# Design review: a nanobody against P-Rex1

The target was phosphatidylinositol 3,4,5-trisphosphate-dependent Rac exchanger 1 protein (P-Rex1).

Target sequence: SNAIAEKGEKLYHMMMNKKVNLIKDRRRKLSTVPKCFLGNEFVAWLLEIGEISKTEEGVNLGQALLENGIIHHVSDKHQFKNEQVMYRFRYDDG

Starting nanobody, numbered sequentially rather than by an antibody scheme: QVQLQESGGGLVQPGGSLRLSCSASGSGIIVTRMGWYRQALGKQRELVANIGMVGLPDYIDSVKGRFTISRDNAKNMVYLQMNSLKPEDTAVYFCNAQARPEGVLGDAYDYWGQGTQVTVSS

Here is the predicted structure of the unmutated complex.
């Protein structure tokens, strides 16, 4: 909804800060996945900055962002996981 | 240990407004999320609104457009502006703060205020 999209946009702008160091080009076998972030690093960061109080909330937020098209799984899967799984903001597609 | 102090409840006519305030105090803590729950007579406590340090609010559907939650991160204060109050908003409103020790990355603990009565009646 509008609330999740607003939150996603604000989080994206915070993540664009080079000191946060979550969004970057990453190698996967023979290819490079540009401007992606890892699910587990995103959840840890949300907890560190105080946006979530529990790890479970980070997974729920990631899933909401994915379901609302704010982020997408690099391999077009439909689950947000607190794992080394690559996601990308739609803002960075292109 | 975190202590919460609420204020702002009262009796108001339908269509009226009230503003609730709550402060969270404690040394060596990070207050991650703050919010308001309410409990009407004979019902379970339910979330009304909450807000994390990013500052974007979450609301239950029945209060959207009428209630506004905000927070002051520096003071660990949370506010609930309640407009267009209805009899069904009558309840004890509880401040909730989730907090953890500074320097310890992990799940936060829940802390609760004593509650403040809001009564909306003709």
């Amino acid at each position: 909804s509008n609330a999740i999209a607003e939150k996603g946009e604000k989080l994206y702008h915070m993540m664009m800060n080079k000191k946060v160091n979550l969004i970057k080009d990453r190698r996967r076998k023979l290819s490079t996945v540009p401007k992606c972030f890892l699910g587990n690093e995103f959840v840890a960061w949300l907890l560190e900055i105080g946006e979530i109080s529990k790890t479970e909330e980070g997974v729920n937020l990631g899933q909401a962002l994915l379901e609302n098209g704010i982020i997408h799984h690099v391999s077009d899967k439909h689950q947000f996981k607190n794992e080394q799984v690559m996601y990308r903001f739609r803002y960075d597609d292109g | 240990q975190v202590q919460l102090q609420e204020s702002g409840g009262g009796l108001v006519q339908p269509g009226g407004s009230l503003r609730l305030s709550c402060s969270a105090s404690g040394s060596g803590i990070i207050v991650t999320r703050m919010g308001w729950y309410r409990q009407a007579l004979g019902k379970q406590r339910e979330l009304v609104a909450n807000i994390g340090m990013v500052g974007l609010p979450d609301y239950i559907d029945s209060v959207k457009g009428r209630f506004t939650i905000s927070r002051d991160n520096a003071k660990n204060m949370v506010y609930l502006q309640m407009n267009s109050l209805k009899p069904e908003d009558t309840a004890v409103y509880f401040c909730n703060a989730q907090a953890r020790p500074e320097g310890v990355l992990g799940d936060a603990y829940d802390y609760w205020g004593q509650g403040t009565q809001v009564t909306v009646s003709s």

All structures, and all verdicts on whether a mutation helped binding, were computed rather than measured.

## 1. p.Ala108Thr

Binder Ala108, in CDR3, had no steady contact with the target. With p.Ala108Thr in place, the target was predicted to be engaged far worse than by the starting design, the first baseline. No reliable pose emerged. Threonine's branched side chain may have suited this loop poorly, but no contacts supported an explanation.

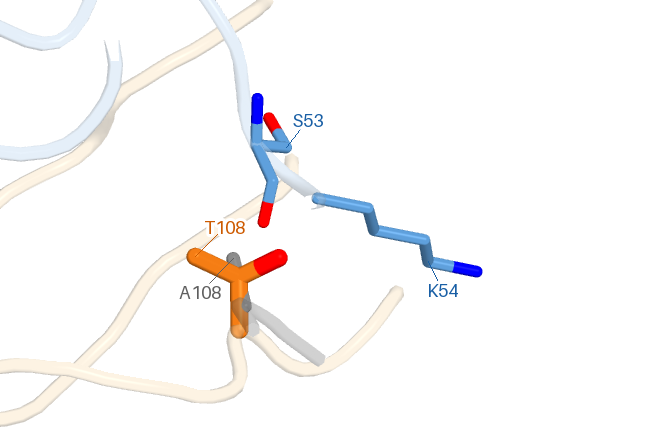
The p.Ala108Thr variant laid onto the earlier pose near target Ser53 and Lys54, with the old side chain gray, the new one orange and target residues blue. Each close-up shows one of several predicted models, with close polar atoms joined by dashes; the text goes by what most predictions agree on, which may be fewer bonds.

## 2. p.Val54Phe

Binder Val54, in CDR2, likewise made no lasting contact. The prediction marked p.Val54Phe as a major downgrade to binding, and it was dropped. The binder could not be placed with confidence, so crowding by the larger aromatic ring remained only a possibility.

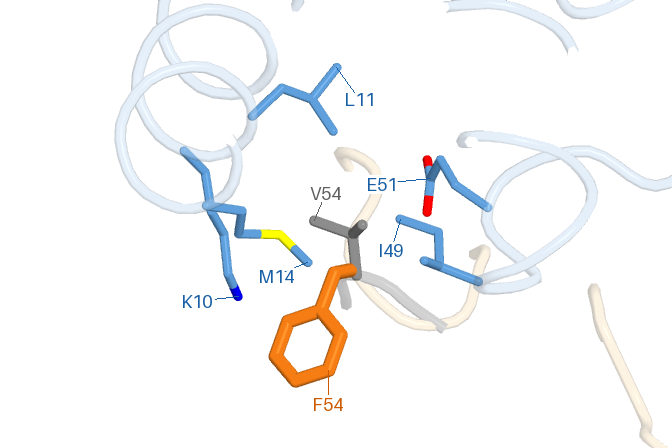
The p.Val54Phe variant laid onto the earlier pose near target Lys10, Leu11, Met14, Ile49 and Glu51.

## 3. p.Gly106Thr

Binder Gly106, in CDR3, did not consistently touch the target. Introducing p.Gly106Thr increased the predicted affinity, and this design became the baseline.

Thr106 only grazed target Leu47 and Ser53. Elsewhere, binder Arg33 gained a backbone hydrogen bond to target Ser53, and binder Asp107 a hydrogen bond to target Thr55. Replacing a flexible glycine probably steadied the loop and helped position other residues.

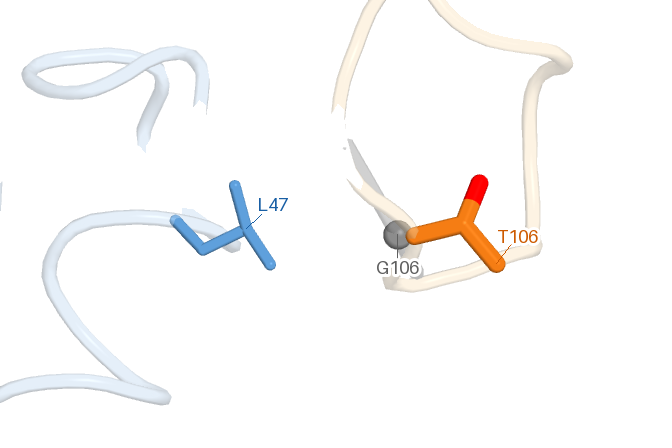
The p.Gly106Thr mutation beside target Leu47.

## 4. p.Gly55Leu

Binder Gly55, in CDR2, just brushed target Glu51. The computed effect of p.Gly55Leu on binding was favorable, and it joined the baseline.

Leu55 packed against target Lys7, Lys10, Leu11 and Glu51, and its backbone hydrogen-bonded to Glu51, as did that of binder Met53. Binder Val54 and Leu56 stopped packing on target Lys10, while binder Arg33 lost its like-charge proximity to target Lys7. Leucine probably filled a nonpolar patch formed by the target's leucine and the hydrocarbon stems of its charged neighbors.

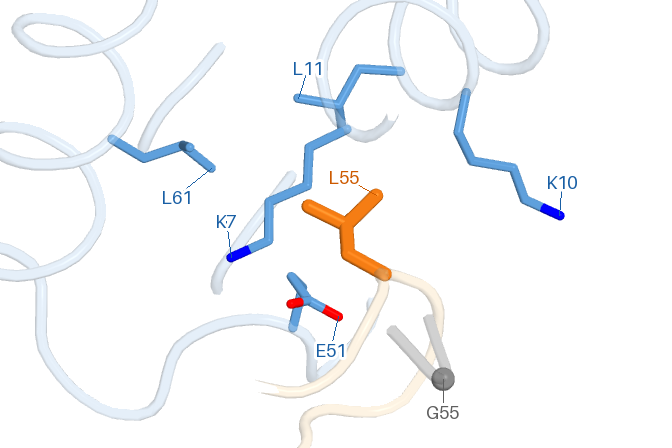
The p.Gly55Leu mutation with target Lys7, Lys10, Leu11, Glu51 and Leu61, the old binder laid onto the new pose.

## 5. p.Arg33Tyr

Binder Arg33, in CDR1, formed a salt bridge with target Glu51 and hydrogen-bonded to its backbone. It also packed on target Glu51 and Ile52 and made the backbone hydrogen bond to Ser53. Put simply, p.Arg33Tyr was predicted to make the binder stick far less tightly, and it was discarded.

The pose changed, with Tyr33 packing on and hydrogen-bonding to target Glu48. A neutral ring could not reproduce arginine's charge and hydrogen-bonding pattern, which likely anchored the baseline pose.

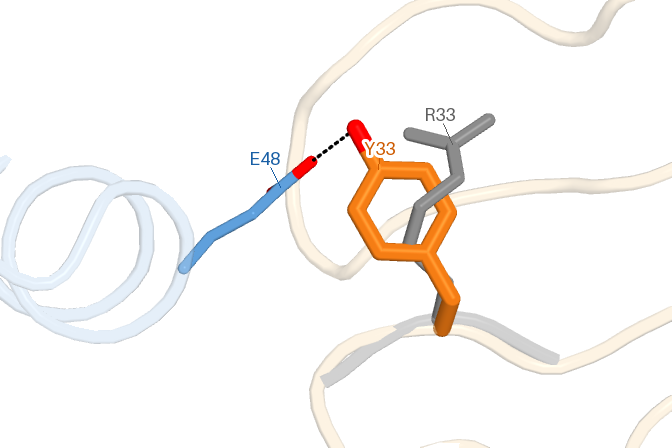
The p.Arg33Tyr mutation with target Glu48, the old binder laid onto the new pose.

## 6. p.Leu55Lys

Binder Leu55 lay against target Lys7, Lys10, Leu11 and Glu51. Once p.Leu55Lys was made, the modelled interaction was undermined, so leucine stayed. The binder adopted a different pose, in which Lys55 had no stable contact. A positive charge was probably unwelcome on a nonpolar patch bordered by lysines.

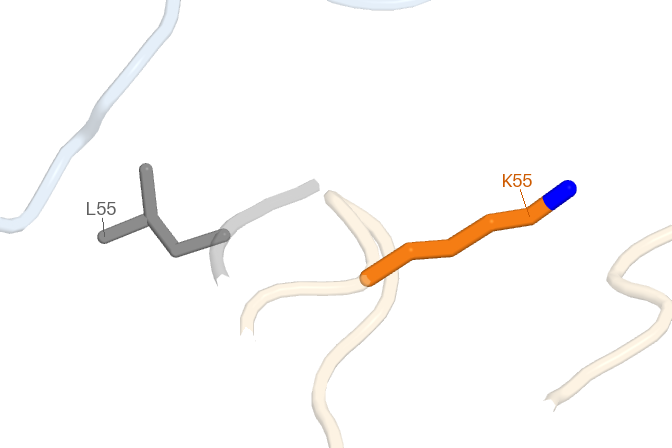
The p.Leu55Lys mutation, the old binder laid onto the new pose, with no target residue close enough to draw.

## 7. p.Gly52Thr, p.Leu105Trp and p.Asp107Leu

Binder Gly52, in CDR2, lightly touched target Gly50 and Glu51. In CDR3, Leu105 packed on target Leu47 and Glu48, while Asp107 packed on target Lys54 and hydrogen-bonded to the Thr55 backbone. With all three mutations in place, predicted engagement was far worse than for the baseline, and none was kept.

No dependable pose was found. Added bulk at 52 or 105, or the loss of the carboxylate at 107, could each have contributed; this design could not separate them.

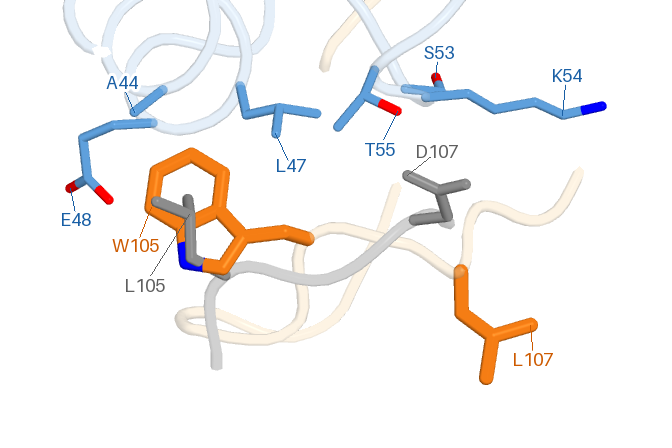
The p.Leu105Trp and p.Asp107Leu mutations with target Ala44, Leu47, Glu48, Ser53, Lys54 and Thr55.

## 8. p.Asp58Thr

Binder Asp58, in CDR2, formed a salt bridge with target Lys7. The model rated p.Asp58Thr a downgrade to binding, and the baseline stood.

Thr58 made no steady contact, and binder Leu55 lost its packing on target Lys7, Lys10 and Leu11. Binder Val54 and Leu56 returned to target Lys10, and binder Arg33 again lay near the like-charged target Lys7. The salt bridge had apparently helped keep Leu55 seated.

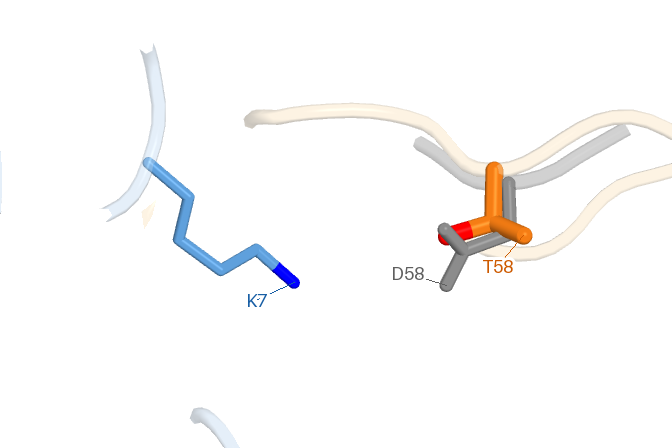
The p.Asp58Thr mutation beside target Lys7.

## 9. p.Arg33Lys

Binder Arg33 engaged the target loop from Glu51 to Ser53. Introducing p.Arg33Lys decreased the predicted affinity, so arginine was retained.

Lys33 formed a salt bridge with target Glu57 instead, and binder Met53 lost its backbone hydrogen bond with target Gly50. Charge alone seemed insufficient: arginine's broad guanidinium group can pair with a carboxylate and a backbone carbonyl together, which neither lysine nor tyrosine reproduced.

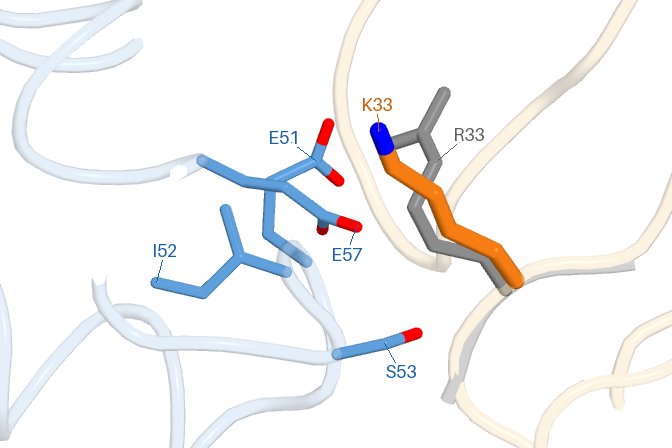
The p.Arg33Lys mutation with target Glu51, Ile52, Ser53 and Glu57.

## 10. p.Asp58Asn

In the baseline, binder Asp58 still paired with target Lys7. When p.Asp58Asn was evaluated for its effect on binding, the computed call was unfavorable, and it was set aside.

Asn58 found no lasting partner. Binder Leu55 came off target Lys7 and Lys10, binder Met53 lost its backbone hydrogen bond to target Glu51, and binder Arg33, Val54 and Leu56 shifted as in design 8. Since asparagine nearly matches aspartate in shape, the negative charge was probably what mattered.

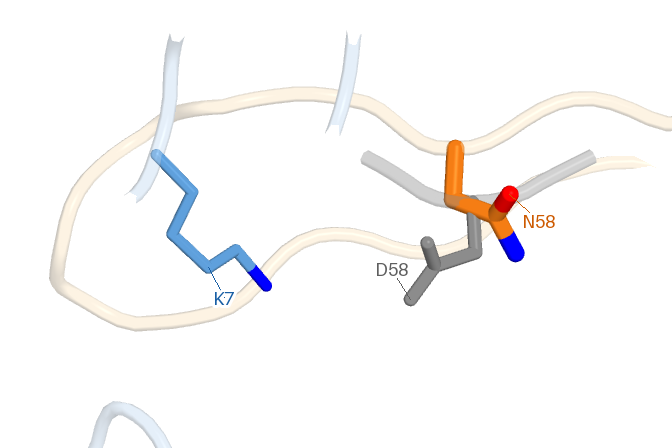
The p.Asp58Asn mutation beside target Lys7.

## 11. p.Asp107Glu, p.Ala108Ser and p.Tyr109Glu

In CDR3, binder Asp107 packed on target Lys54 and hydrogen-bonded to the Thr55 backbone. Binder Ala108 by now packed on target Ser53, with a hydrogen bond between their backbones, while binder Tyr109 had no steady contact. Together, these mutations were predicted to make the binder stick more tightly, and all entered the baseline.

Glu107 kept the old contacts and added packing and a further hydrogen bond with target Thr55. Ser108 kept its hold on target Ser53 and gained a backbone hydrogen bond to Lys54. Glu109 made no stable contact, and binder Asp110 lost its salt bridge with target Lys54. Richer hydrogen bonding may have outweighed that loss, though no single mutation could be credited.

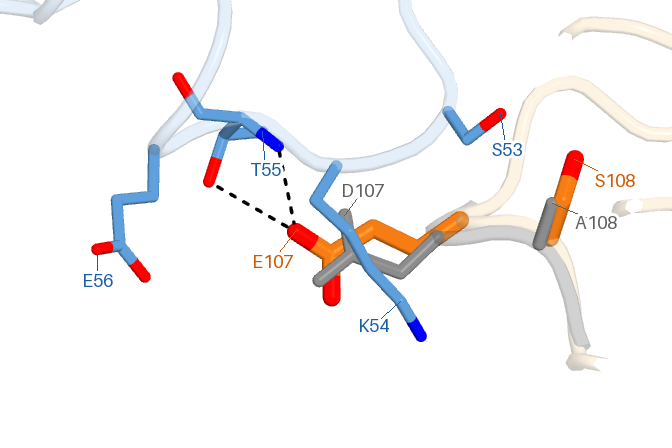
The p.Asp107Glu and p.Ala108Ser mutations with target Ser53, Lys54, Thr55 and Glu56.

## 12. p.Glu107Arg

Binder Glu107 packed on target Lys54 and Thr55 and hydrogen-bonded to the Thr55 backbone and side chain. Once p.Glu107Arg was made, the predicted interaction was severely undermined, and glutamate stayed. No credible pose resulted. Arginine could not accept hydrogen bonds as the acidic residues had, and it may have been repelled by target Lys54.

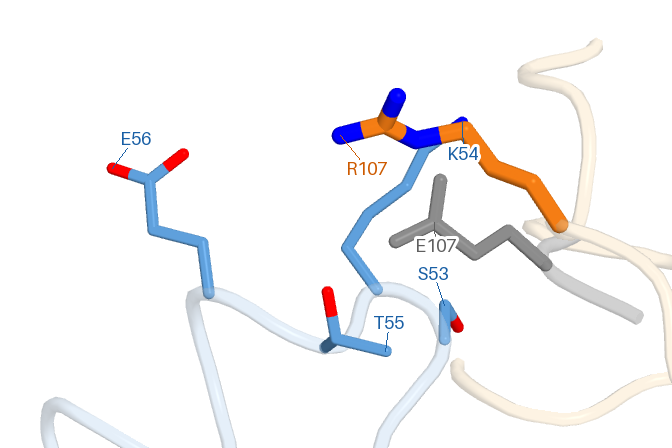
The p.Glu107Arg variant laid onto the earlier pose near target Ser53, Lys54, Thr55 and Glu56.

## 13. p.Leu55Phe

Binder Leu55 remained packed among target Lys7, Lys10, Leu11 and Glu51. With p.Leu55Phe in place, the target was predicted to be engaged worse than by the baseline, which was kept.

Phe55 only skimmed target Lys10 and Glu51. Hydrophobicity alone seemed not to suffice: leucine probably fitted where a flat ring could not, glycine left a gap and lysine brought an unsuitable charge.

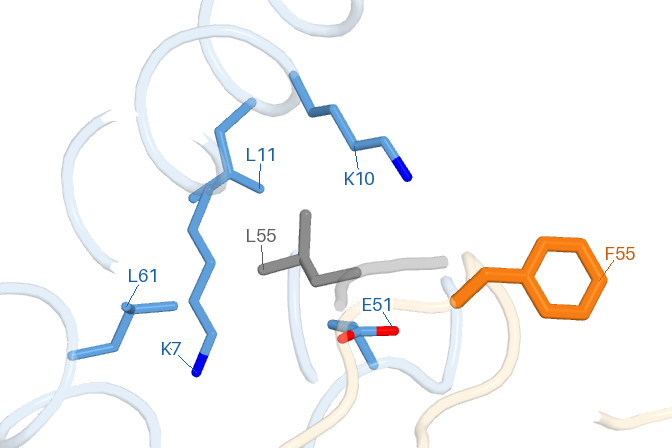
The p.Leu55Phe mutation with target Lys7, Lys10, Leu11, Glu51 and Leu61.

## 14. p.Arg100Asp

Binder Arg100, in CDR3, hydrogen-bonded to the backbone of target Leu47 and Glu48. The p.Arg100Asp mutation amounted to a large predicted downgrade to binding and was rejected.

The pose shifted, leaving Asp100 without a steady partner. Backbone carbonyls at the end of a helix favor a positive hydrogen-bond donor, so a short, negative side chain was likely mismatched in both reach and charge.

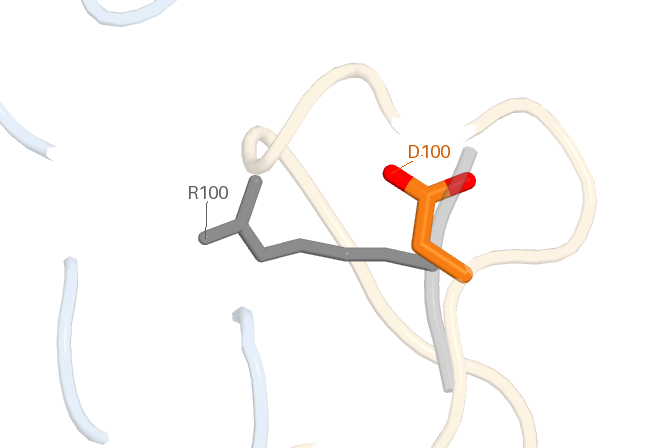
The p.Arg100Asp mutation, the old binder laid onto the new pose, with no target residue near enough to draw.

## 15. p.Gln98Lys

Binder Gln98, in CDR3, packed on and hydrogen-bonded to target Ser53. Introducing p.Gln98Lys lowered the computed affinity, so it was not carried forward.

Lys98 kept the packing but not the hydrogen bond. Binder Met53 gained packing on target Ile49, but binder Thr32 lost its hold on target Ser53, and binder Arg33 its backbone hydrogen bond there. Glutamine's neutral amide probably supported the whole network around that serine.

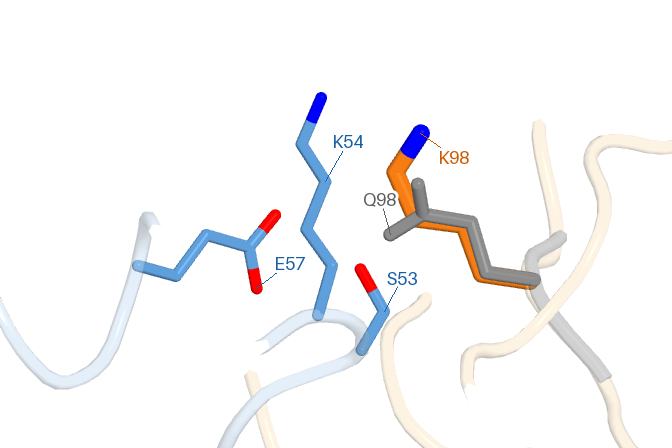
The p.Gln98Lys mutation with target Ser53, Lys54 and Glu57.

## 16. p.Leu56Met

Binder Leu56, in CDR2, rested on target Glu6 and Lys7. The computed call on p.Leu56Met was roughly neutral for binding, and the baseline kept leucine. Met56 packed on the same residues, and binder Val54 gained contact with target Ile49. Either nonpolar side chain seemed able to cover this stretch of helix.

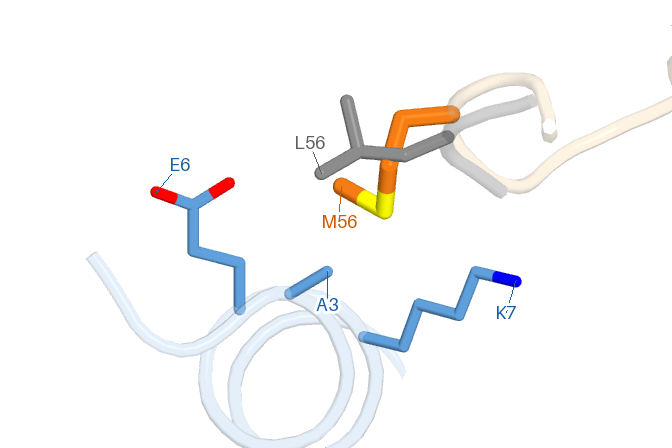
The p.Leu56Met mutation with target Ala3, Glu6 and Lys7.

## 17. p.Gly52Asn

Binder Gly52 made only glancing contact with target Gly50 and Glu51. In short, p.Gly52Asn was expected to make the binder stick far less tightly, and glycine stayed.

Asn52 packed on target Gly50 and hydrogen-bonded to Glu51, while binder Met53 and Val54 gained contacts with target Ile49. However, binder Thr32 lost its contacts with target Gly50 and Ser53. A side chain here probably pushed the target loop out of register, which would also fit, without proving, a role for threonine in design 7.

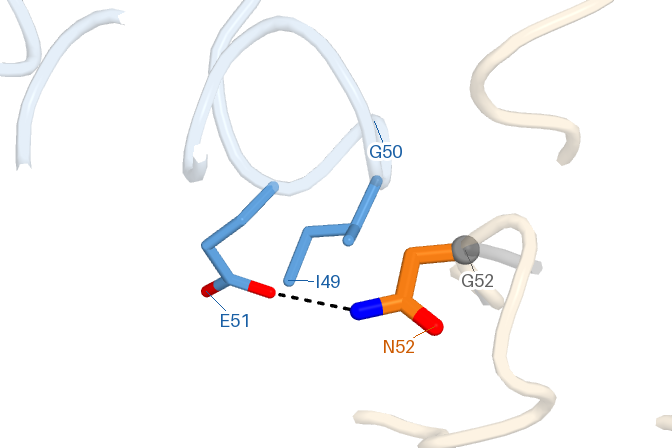
The p.Gly52Asn mutation with target Ile49, Gly50 and Glu51, the old binder laid onto the new pose.

## The best design and what the target favored

Design 11 was the best overall, carrying p.Gly55Leu, p.Gly106Thr, p.Asp107Glu, p.Ala108Ser and p.Tyr109Glu. Its predicted binding was far better than that of the starting nanobody, and its interface was modelled with confidence.

Final sequence: QVQLQESGGGLVQPGGSLRLSCSASGSGIIVTRMGWYRQALGKQRELVANIGMVLLPDYIDSVKGRFTISRDNAKNMVYLQMNSLKPEDTAVYFCNAQARPEGVLTESEDYWGQGTQVTVSS

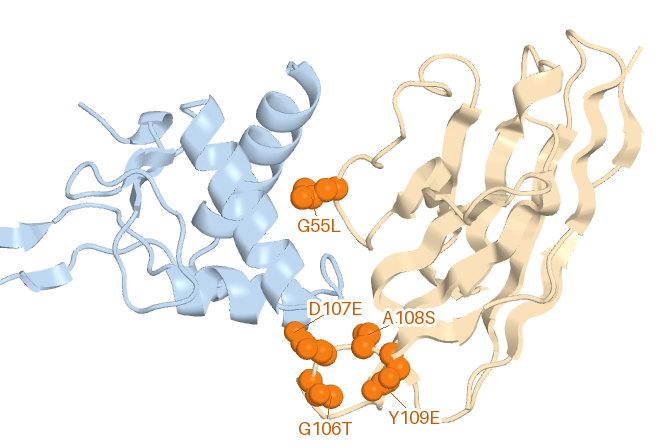
The whole final complex, with the target pale blue, the binder pale orange and side chains that differ from the start as orange spheres.

The predictions favored a polar grip on the target loop from Gly50 to Lys54. Binder Arg33 paired with target Glu51, which also took backbone hydrogen bonds from binder residues 53 to 55. Binder Thr32, Gln98 and Ser108 gathered around target Ser53, and an acidic side chain at binder 107 reached target Thr55.

On the target's first helix, the predictions favored leucine at binder 55 against Lys7, Lys10 and Leu11, supported by a negative charge at binder 58 facing Lys7. Binder Val54 covered target Met14, and leucine or methionine served at binder 56. Target Leu47 and Glu48 were met by hydrogen bonds from binder Arg100 and packing from binder Leu105. Threonine outperformed glycine at binder 106, probably indirectly.

The predictions argued against replacing binder Arg33 or Gln98, even with lysine, and against neutralizing Asp58 or reversing the charge at 100 or 107. They also disfavored enlarging Gly52 and placing phenylalanine at 54 or 55, lysine at 55 or, in the starting background, threonine at 108.